The target here is the plasmid stabilization protein from Piscirickettsiaceae, possibly a single domain of it. The binder is an 80-residue minibinder, a hairpin of two long helices joined by a glycine-containing turn.

Target sequence: MKIIYTKQAQIQLKEVKAFIAKDNPRAAKTHLLQIKSKIELLADLPFIGQINPILNKQSVRDWVVLGYKVIYKVSENQLVILAIYKNIDFDDSTLAENL

Starting binder sequence: QSELEKEIEEIELSIEAMIILIFMIIRSIRRRIKKMKKGGKKEKKERKKVERLMKQLMKYITNLIQLLKELVKKIEELQQ

Folding the sequences together gives this model.
Amino acid sequence: MKIIYTKQAQIQLKEVKAFIAKDNPRAAKTHLLQIKSKIELLADLPFIGQINPILNKQSVRDWVVLGYKVIYKVSENQLVILAIYKNIDFDDSTLAENL
Amino acid sequence: QSELEKEIEEIELSIEAMIILIFMIIRSIRRRIKKMKKGGKKEKKERKKVERLMKQLMKYITNLIQLLKELVKKIEELQQ
Repeated sequence: MKIIYTKQAQIQLKEVKAFIAKDNPRAAKTHLLQIKSKIELLADLPFIGQINPILNKQSVRDWVVLGYKVIYKVSENQLVILAIYKNIDFDDSTLAENL
Repeated sequence: QSELEKEIEEIELSIEAMIILIFMIIRSIRRRIKKMKKGGKKEKKERKKVERLMKQLMKYITNLIQLLKELVKKIEELQQ
């Protein structure tokens, strides 16, 4: 199964690299490669992520990778990475609201 | 035309991504505001989080506007 990154996901990966580089410039590239490597494992288990609650479609999933939430869409022969962002603001299990 | 249709499809996927991110940030802002209304020791910390989220929301909205402009341009090219 082929993995494709949208332009937005590519921009967000650059933002992640820049964020990590502020604290440890040498580790930023390695950490980014670890994130991408973990994302590539989704090709083997495309439905492992939770159904995205905003789109609420079986094909759109959320998966947490090294502290980042990855939103992706499963198609026939490809997995499209839609967005990658910091997971810290989504760890609130006591006040779930459905919009 | 096949290349142009593929470009349009990629822009549409990016728009979907921006919409998801905007809604998720709005939900997080609402939760943080509710925590602030309950009061307590963490109000100042939650206020700072809301300020950061508002800034990020504006970045996503700017990106969405740019994607929409690109989409309109590509659709106009397809119609020629």

Nothing here has been tested at the bench: the structures are models, and every verdict on binding is computed, not measured.

In the starting model, the binder's first helix does most of the work. Its hydrophobic face lies over a groove on the target: Leu13 packs on target Val80 and Leu82, Ala17 on Leu82, Ile20 on Leu55 and Ile71, Leu21 on Ala83 and Tyr85, and Met24 on Ile54, Tyr85 and Phe90. Polar contacts sit around this core. Binder Glu16 forms a salt bridge with target Lys73, and Ser28 hydrogen-bonds to the backbone of Asp89. The second helix lies mostly behind the first. Each round changes the template, meaning the running best design, which is replaced only when a variant ranks above it.

## Round 1: R32Y

This change swaps a charged side chain for an aromatic one near the far end of the binder's first helix. Honestly, the R32Y mutant looks like a wash in the predictions, and the template stays as it is. Arg32 only grazes target Ile88 and Asp89, while Tyr32 packs against Ile88. A plausible reading is that the ring's better hydrophobic contact roughly offsets the loss of a positive charge near an acidic loop.

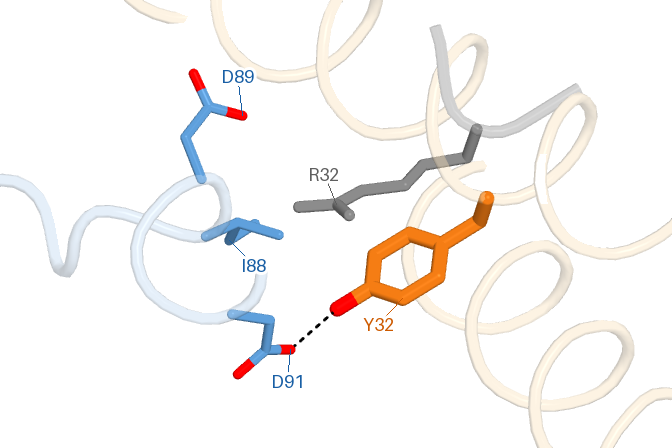
Close-up of R32Y, with the old side chain in gray, the new one in orange and target residues Ile88, Asp89 and Asp91 in blue. Each close-up shows one of several predicted models, with close polar atoms joined by dashes; only those that persist from model to model count as bonds in the text.

## Round 2: R27K

Position 27 is also on the first helix, beside the target loop that carries Ile54. I'd call R27K neutral for binding the target, as far as the model can tell, so the template is unchanged. Arg27 makes only light contact with target Pro53 and Ile54, and Lys27 makes no lasting contact at all. The binder also shifts a little in the model. The positive charge is kept, and there was little contact to lose, which probably explains the small effect.

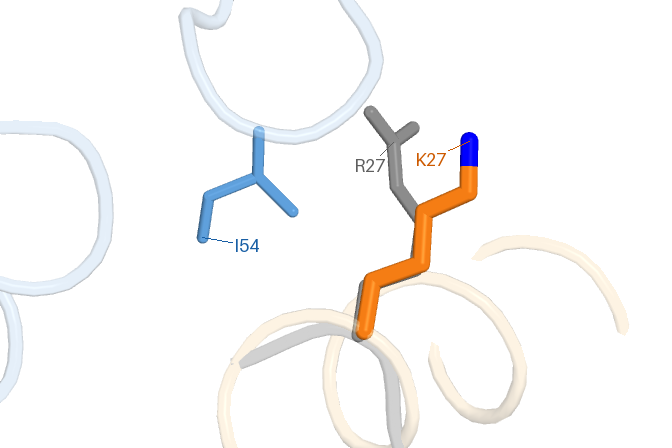
Close-up of R27K, with the old binder laid onto the new pose and target residue Ile54 shown.

## Round 3: N63T

Now the change moves to the second helix, where residue 63 sits at the edge of the interface. Seemingly, the N63T variant's predicted affinity for the target, compared with that of the template, is about the same, and the template stands. Asn63 lightly touches target Gln8, and Thr63 does the same. Both are small polar side chains, so the exchange likely asks little of this spot.

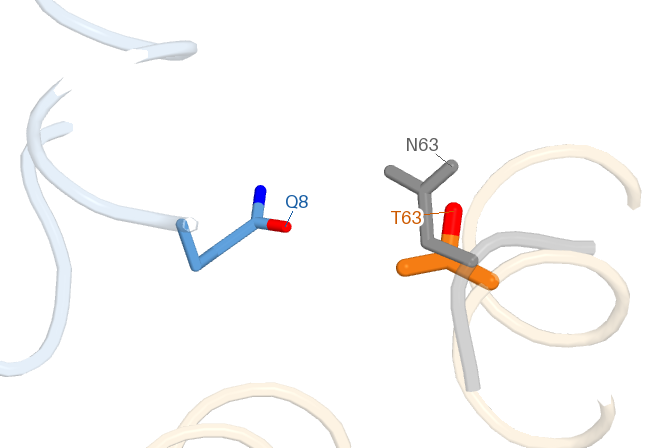
Close-up of N63T, with target residue Gln8 shown.

## Round 4: R31L

Arg31 lies on the first helix near an acidic stretch of the target, and here it becomes a leucine. Honestly, the R31L mutant looks like a wash by computed ranking, and it isn't carried forward. The arginine has only slight contact with target Asp89, Phe90 and Asp92, and the leucine has none that persists. The charge near those aspartates seems to be contributing little in this pose.

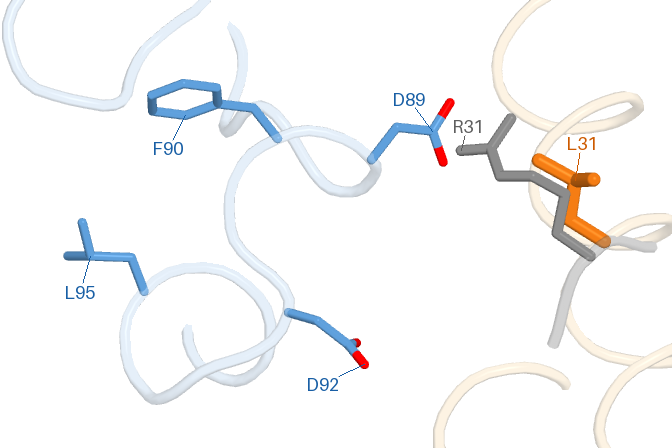
Close-up of R31L, with target residues Asp89, Phe90, Asp92 and Leu95 shown.

## Round 5: R31Q

The same position now takes a glutamine, which is polar but uncharged. I'd call R31Q neutral for binding the target, again only as a prediction, and the template keeps its arginine. Gln31 retains a faint contact with target Asp92 and loses those with Asp89 and Phe90. Since leucine was tolerated too, the model appears undemanding about this side chain.

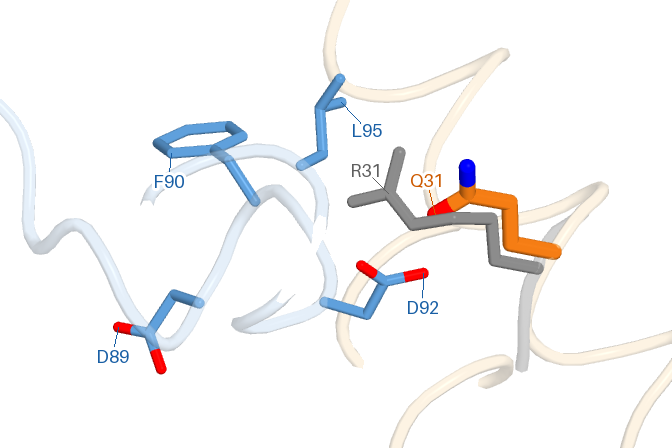
Close-up of R31Q, with target residues Asp89, Phe90, Asp92 and Leu95 shown.

## Round 6: L13D

Leu13 sits toward the start of the first helix, over target Val80 and Leu82, with Lys73 nearby. The change puts an acid there. Seemingly, the L13D variant's predicted affinity for the target, compared with that of the template, is much higher, and it becomes the new template. Asp13 still packs on Val80 and Leu82 and adds a salt bridge with Lys73. Opposite charges are the likely reason. Elsewhere, binder Glu16 now packs on target Leu55, and Ile20 on Ile54.

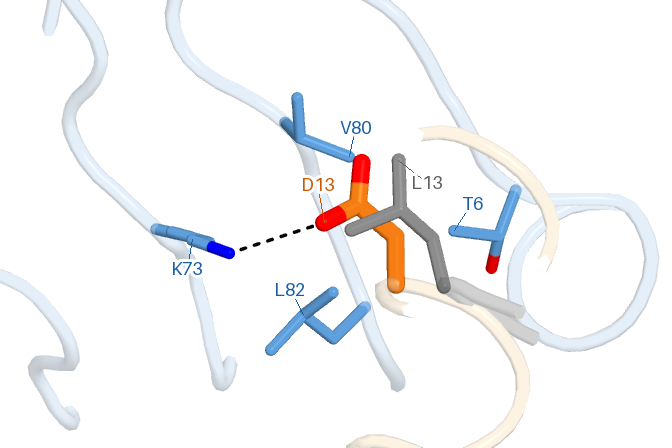
Close-up of L13D, with target residues Thr6, Lys73, Val80 and Leu82 shown.

## Round 7: I20P

Ile20 is in the middle of the first helix, packed on target Ile54, Leu55 and Ile71. Here it becomes a proline. Honestly, the I20P mutant looks like a large step backward in the predictions, and the template is kept. The model no longer places the binder with any confidence, so there are no new contacts to interpret. Proline disrupts helices, and it also removes a well-buried hydrophobic side chain, so either effect could be to blame.

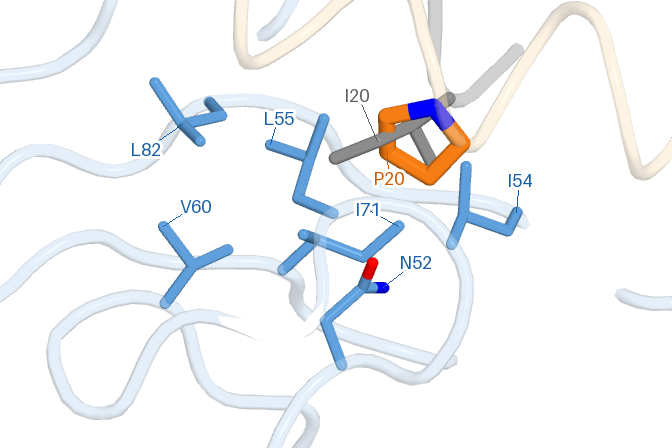
Close-up of I20P, with the variant laid onto the earlier design's pose and target residues Asn52, Ile54, Leu55, Val60, Ile71 and Leu82 shown.

## Round 8: R32M

Position 32 comes up again, this time with a flexible hydrophobic residue. I'd call R32M neutral for binding the target according to the model, and Arg32 stays in the template. That arginine lightly touches target Ile88 and Asp91, whereas Met32 has no steady partner. Neighboring binder Arg31 now packs on Asp91, which may make up for what is lost.

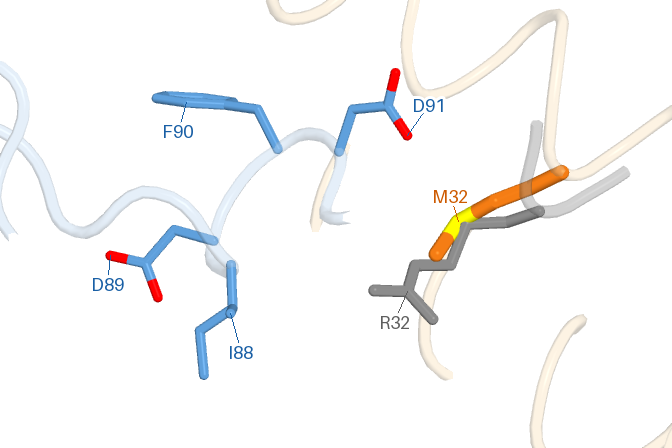
Close-up of R32M, with target residues Ile88, Asp89, Phe90 and Asp91 shown.

## Round 9: K35R and Y60M

Two changes arrive together: K35R near the end of the first helix, and Y60M on the second. Seemingly, the predicted affinity of the K35R, Y60M variant for the target, compared with that of the template, is far lower, so neither change is kept. In the template, Lys35 forms a salt bridge with target Asp91, and Tyr60 lightly touches Gln8 and Gln12. The variant has no reliable predicted placement. K35R preserves the charge, but the pair was never separated, so the fault can't be assigned to either change.

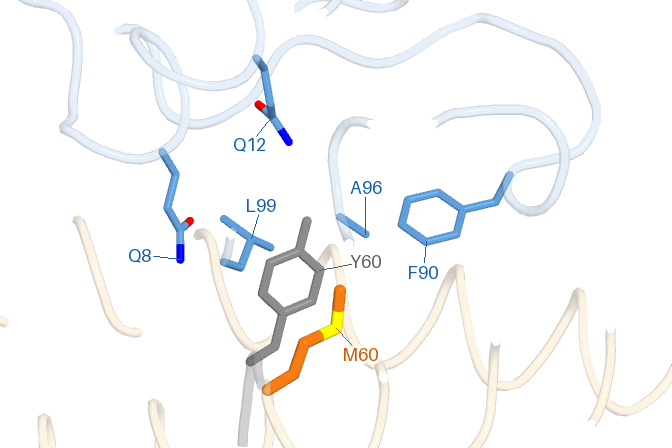
Close-up of Y60M, with target residues Gln8, Gln12, Phe90, Ala96 and Leu99 shown.

## Round 10: A17Q

Ala17 faces the target from the first helix and packs on Leu82. The change gives it a longer, polar side chain. Honestly, the A17Q mutant looks like a big step backward by computed ranking, and the alanine remains. The model can't settle on a placement for the variant. Probably there is too little room for glutamine here, or too little reward for its polarity beside a leucine.

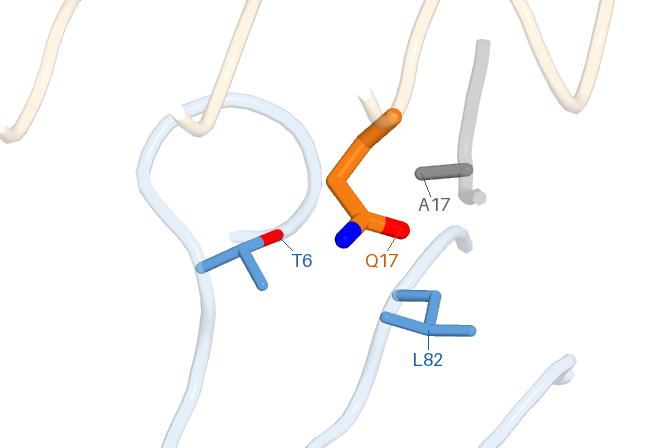
Close-up of A17Q, with target residues Thr6 and Leu82 shown.

## Round 11: M24Q

Further along the same helix face, Met24 packs on target Ile54 and Tyr85, and glutamine now takes its place. I'd call M24Q neutral for binding the target, on the model's evidence, and the template keeps its methionine. Gln24 packs on the same two residues. The two side chains are similar in length, which may be why the contacts survive the change in polarity.

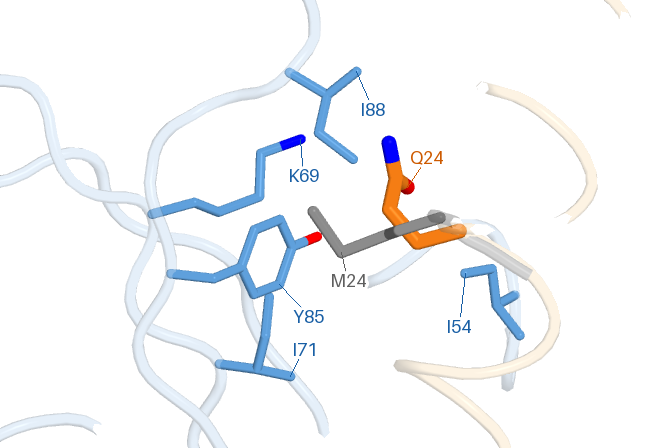
Close-up of M24Q, with target residues Ile54, Lys69, Ile71, Tyr85 and Ile88 shown.

## Round 12: D13Q

This round returns to position 13 and replaces the aspartate with an uncharged amide. Seemingly, the D13Q variant's predicted affinity for the target, compared with that of the template, is lower, so Asp13 stays. Gln13 still packs on target Val80 but loses the salt bridge with Lys73 and the contact with Leu82. A new contact between binder Ile25 and target Phe90 doesn't make up the difference. The missing negative charge is the likeliest cause.

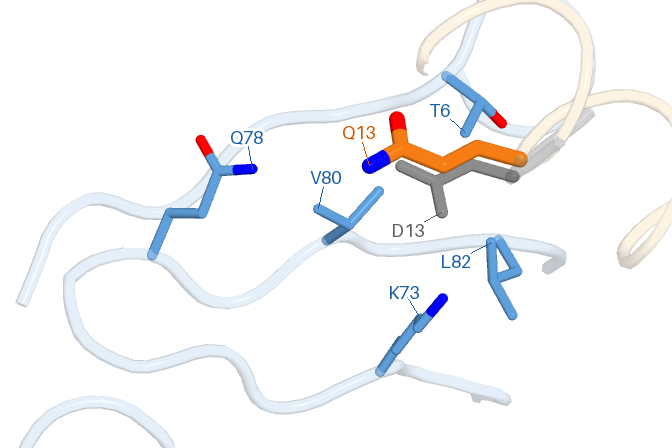
Close-up of D13Q, with target residues Thr6, Lys73, Gln78, Val80 and Leu82 shown.

## Round 13: S14E

Ser14 sits next door on the first helix and makes no steady contact with the target. The change gives it a longer, acidic side chain. Honestly, the S14E mutant looks like an improvement in the predictions, and it becomes the new template. Glu14 packs on target Thr6 and Lys7, and its side chain hydrogen-bonds to the backbone of Lys7 and Gln8. Binder Ala17 also gains contact with Gln8. The added reach, and a negative charge beside a lysine, plausibly account for the gain.

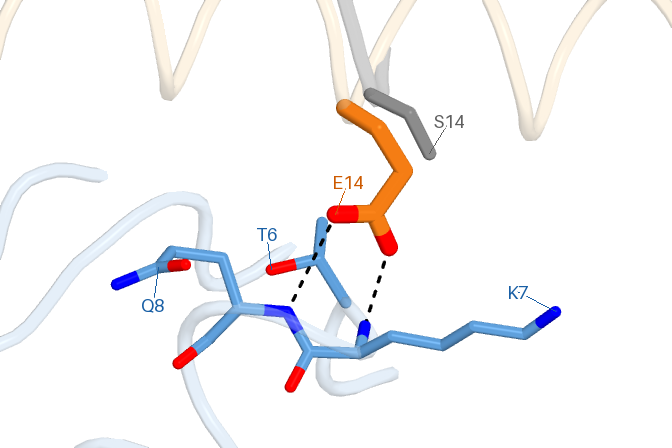
Close-up of S14E, with target residues Thr6, Lys7 and Gln8 shown.

## Round 14: R52K

Arg52 is on the second helix and has no steady contact with the target. I'd call R52K neutral for binding the target, by the model's estimate, and the template is unchanged. Lys52 makes no steady contact either, and it carries the same charge. Binder Glu16 now also packs on target Lys73, with no visible benefit to the ranking.

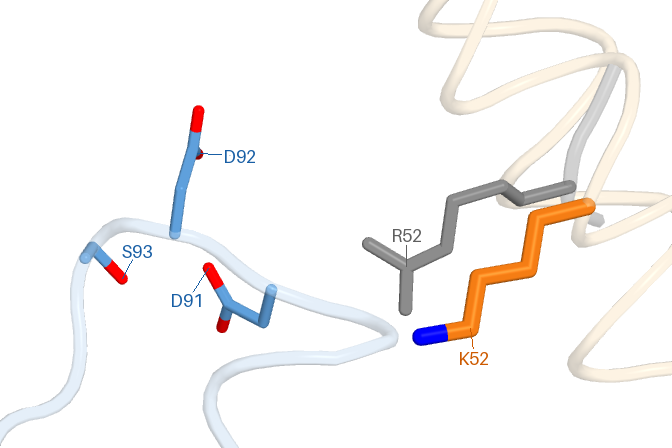
Close-up of R52K, with target residues Asp91, Asp92 and Ser93 shown.

## Round 15: K49Q

Lys49, also on the second helix, loses its charge here. Seemingly, the K49Q variant's predicted affinity for the target, compared with that of the template, is the same to within the model's resolution, and the lysine stays. Neither side chain reaches the target steadily. Binder Arg31 gains a hydrogen bond to the backbone of target Phe90, but that doesn't lift the design.

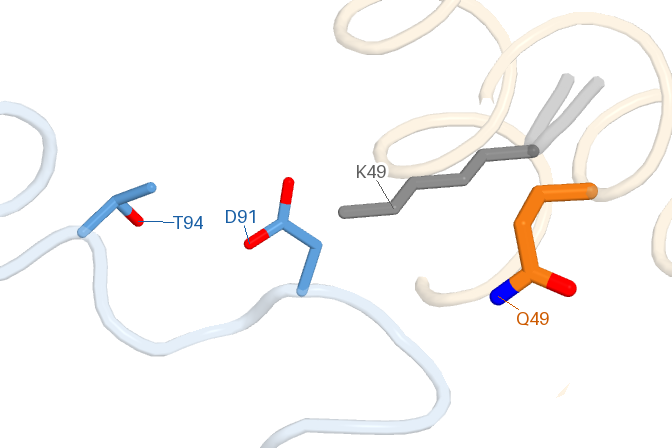
Close-up of K49Q, with target residues Asp91 and Thr94 shown.

## Round 16: I20G and R52Q

Ile20 is changed again, to glycine, along with R52Q on the second helix. Honestly, the I20G, R52Q mutant looks like a severe step backward in the computed ranking, and the template is kept. Ile20 packs on target Ile54, Leu55 and Ile71, and glycine has no side chain to replace it; the model finds no trustworthy placement. Arg52 had no steady contact to lose, so I20G is the likelier culprit, though the two weren't tested apart.

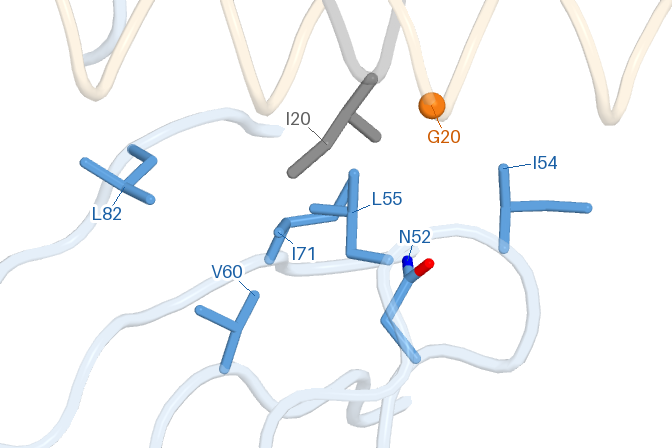
Close-up of I20G, with target residues Asn52, Ile54, Leu55, Val60, Ile71 and Leu82 shown.

## Round 17: I19T and M24L

Another pair, both on the first helix: I19T at the edge of the contact surface, and M24L within it. I'd call I19T with M24L a winner for binding the target, as a prediction, and the pair becomes the new template. Leu24 packs on target Ile54, Tyr85 and Phe90, just as Met24 did. Thr19 keeps a slight contact with Leu55 but loses the one with Ile54. Binder Arg31 gains a hydrogen bond to the backbone of Asp91, while Asp13 loses Leu82 and Leu21 loses Tyr85. These mixed contacts don't clearly explain the gain, and it can't be credited to either change alone.

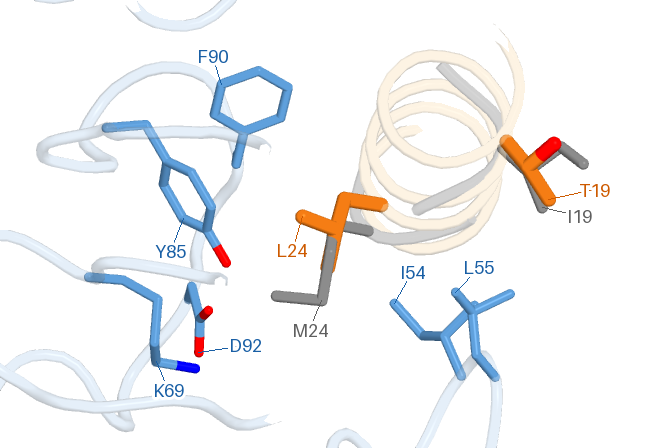
Close-up of M24L and I19T, with target residues Ile54, Leu55, Lys69, Tyr85, Phe90 and Asp92 shown.

## Round 18: L24F

Position 24 now takes an aromatic ring. Seemingly, the L24F variant's predicted affinity for the target, compared with that of the template, is far lower, so Leu24 stays. Phe24 keeps target Ile54 and Tyr85 and picks up Ile71, but loses Phe90. The binder shifts in the model, and Leu21, Ile25 and Ser28 all lose their contacts with Phe90 as well. The bulkier ring probably doesn't fit without disturbing its neighbors.

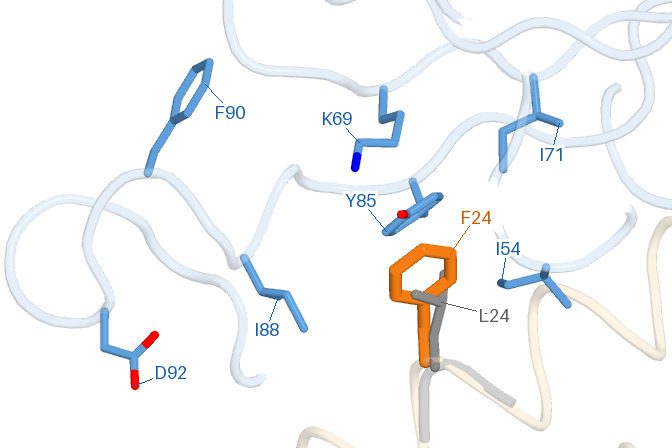
Close-up of L24F, with target residues Ile54, Lys69, Ile71, Tyr85, Ile88, Phe90 and Asp92 shown.

## The final design

The overall best is the template from Round 17, which carries L13D, S14E, I19T and M24L. It is predicted to bind far better than the starting design, with a confidently modelled interface.

Final binder sequence: QSELEKEIEEIEDEIEAMTILIFLIIRSIRRRIKKMKKGGKKEKKERKKVERLMKQLMKYITNLIQLLKELVKKIEELQQ

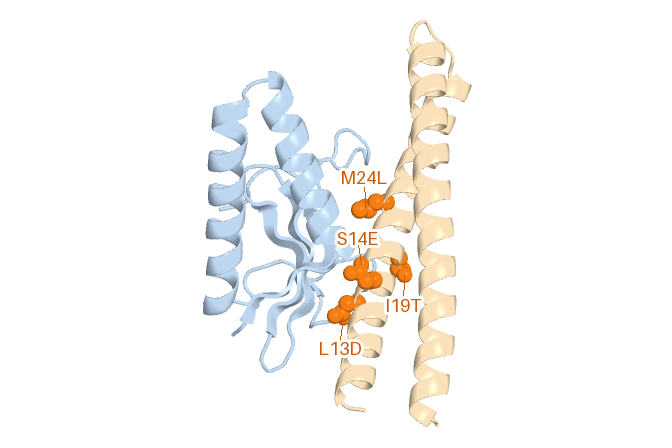
The whole final complex, with the target in pale blue, the binder in pale orange and the side chains that differ from the start as orange spheres.

## What this target wants from a binder

The predictions favor a first helix with two characters. Its early part should be acidic where it meets the target's lysines. Aspartate at 13 outranks both leucine and glutamine, which points to its salt bridge with Lys73. Glutamate at 14 outranks serine by reaching Thr6, Lys7 and Gln8. Glu16, modelled in salt bridges with Lys57 and Lys73, fits the same pattern, though it was never varied.

The middle of the helix should be hydrophobic and closely fitted. Ile20 fills a pocket formed by Ile54, Leu55 and Ile71, and the predictions warn against proline there and probably glycine, which was tried only alongside R52Q. Position 17 favors a small alanine over glutamine. At 24, methionine and glutamine rank alike, and phenylalanine fares far worse than leucine. Leucine's own advantage is unproven, because it arrived with I19T.

The end of the helix, facing Asp89, Asp91 and Asp92, looks more forgiving. Substitutions at 27, 31 and 32 barely move the ranking, even when they remove a positive charge. On the second helix, single changes at 49, 52 and 63 matter little, but K35R with Y60M is best avoided as a pair until the two are tested separately.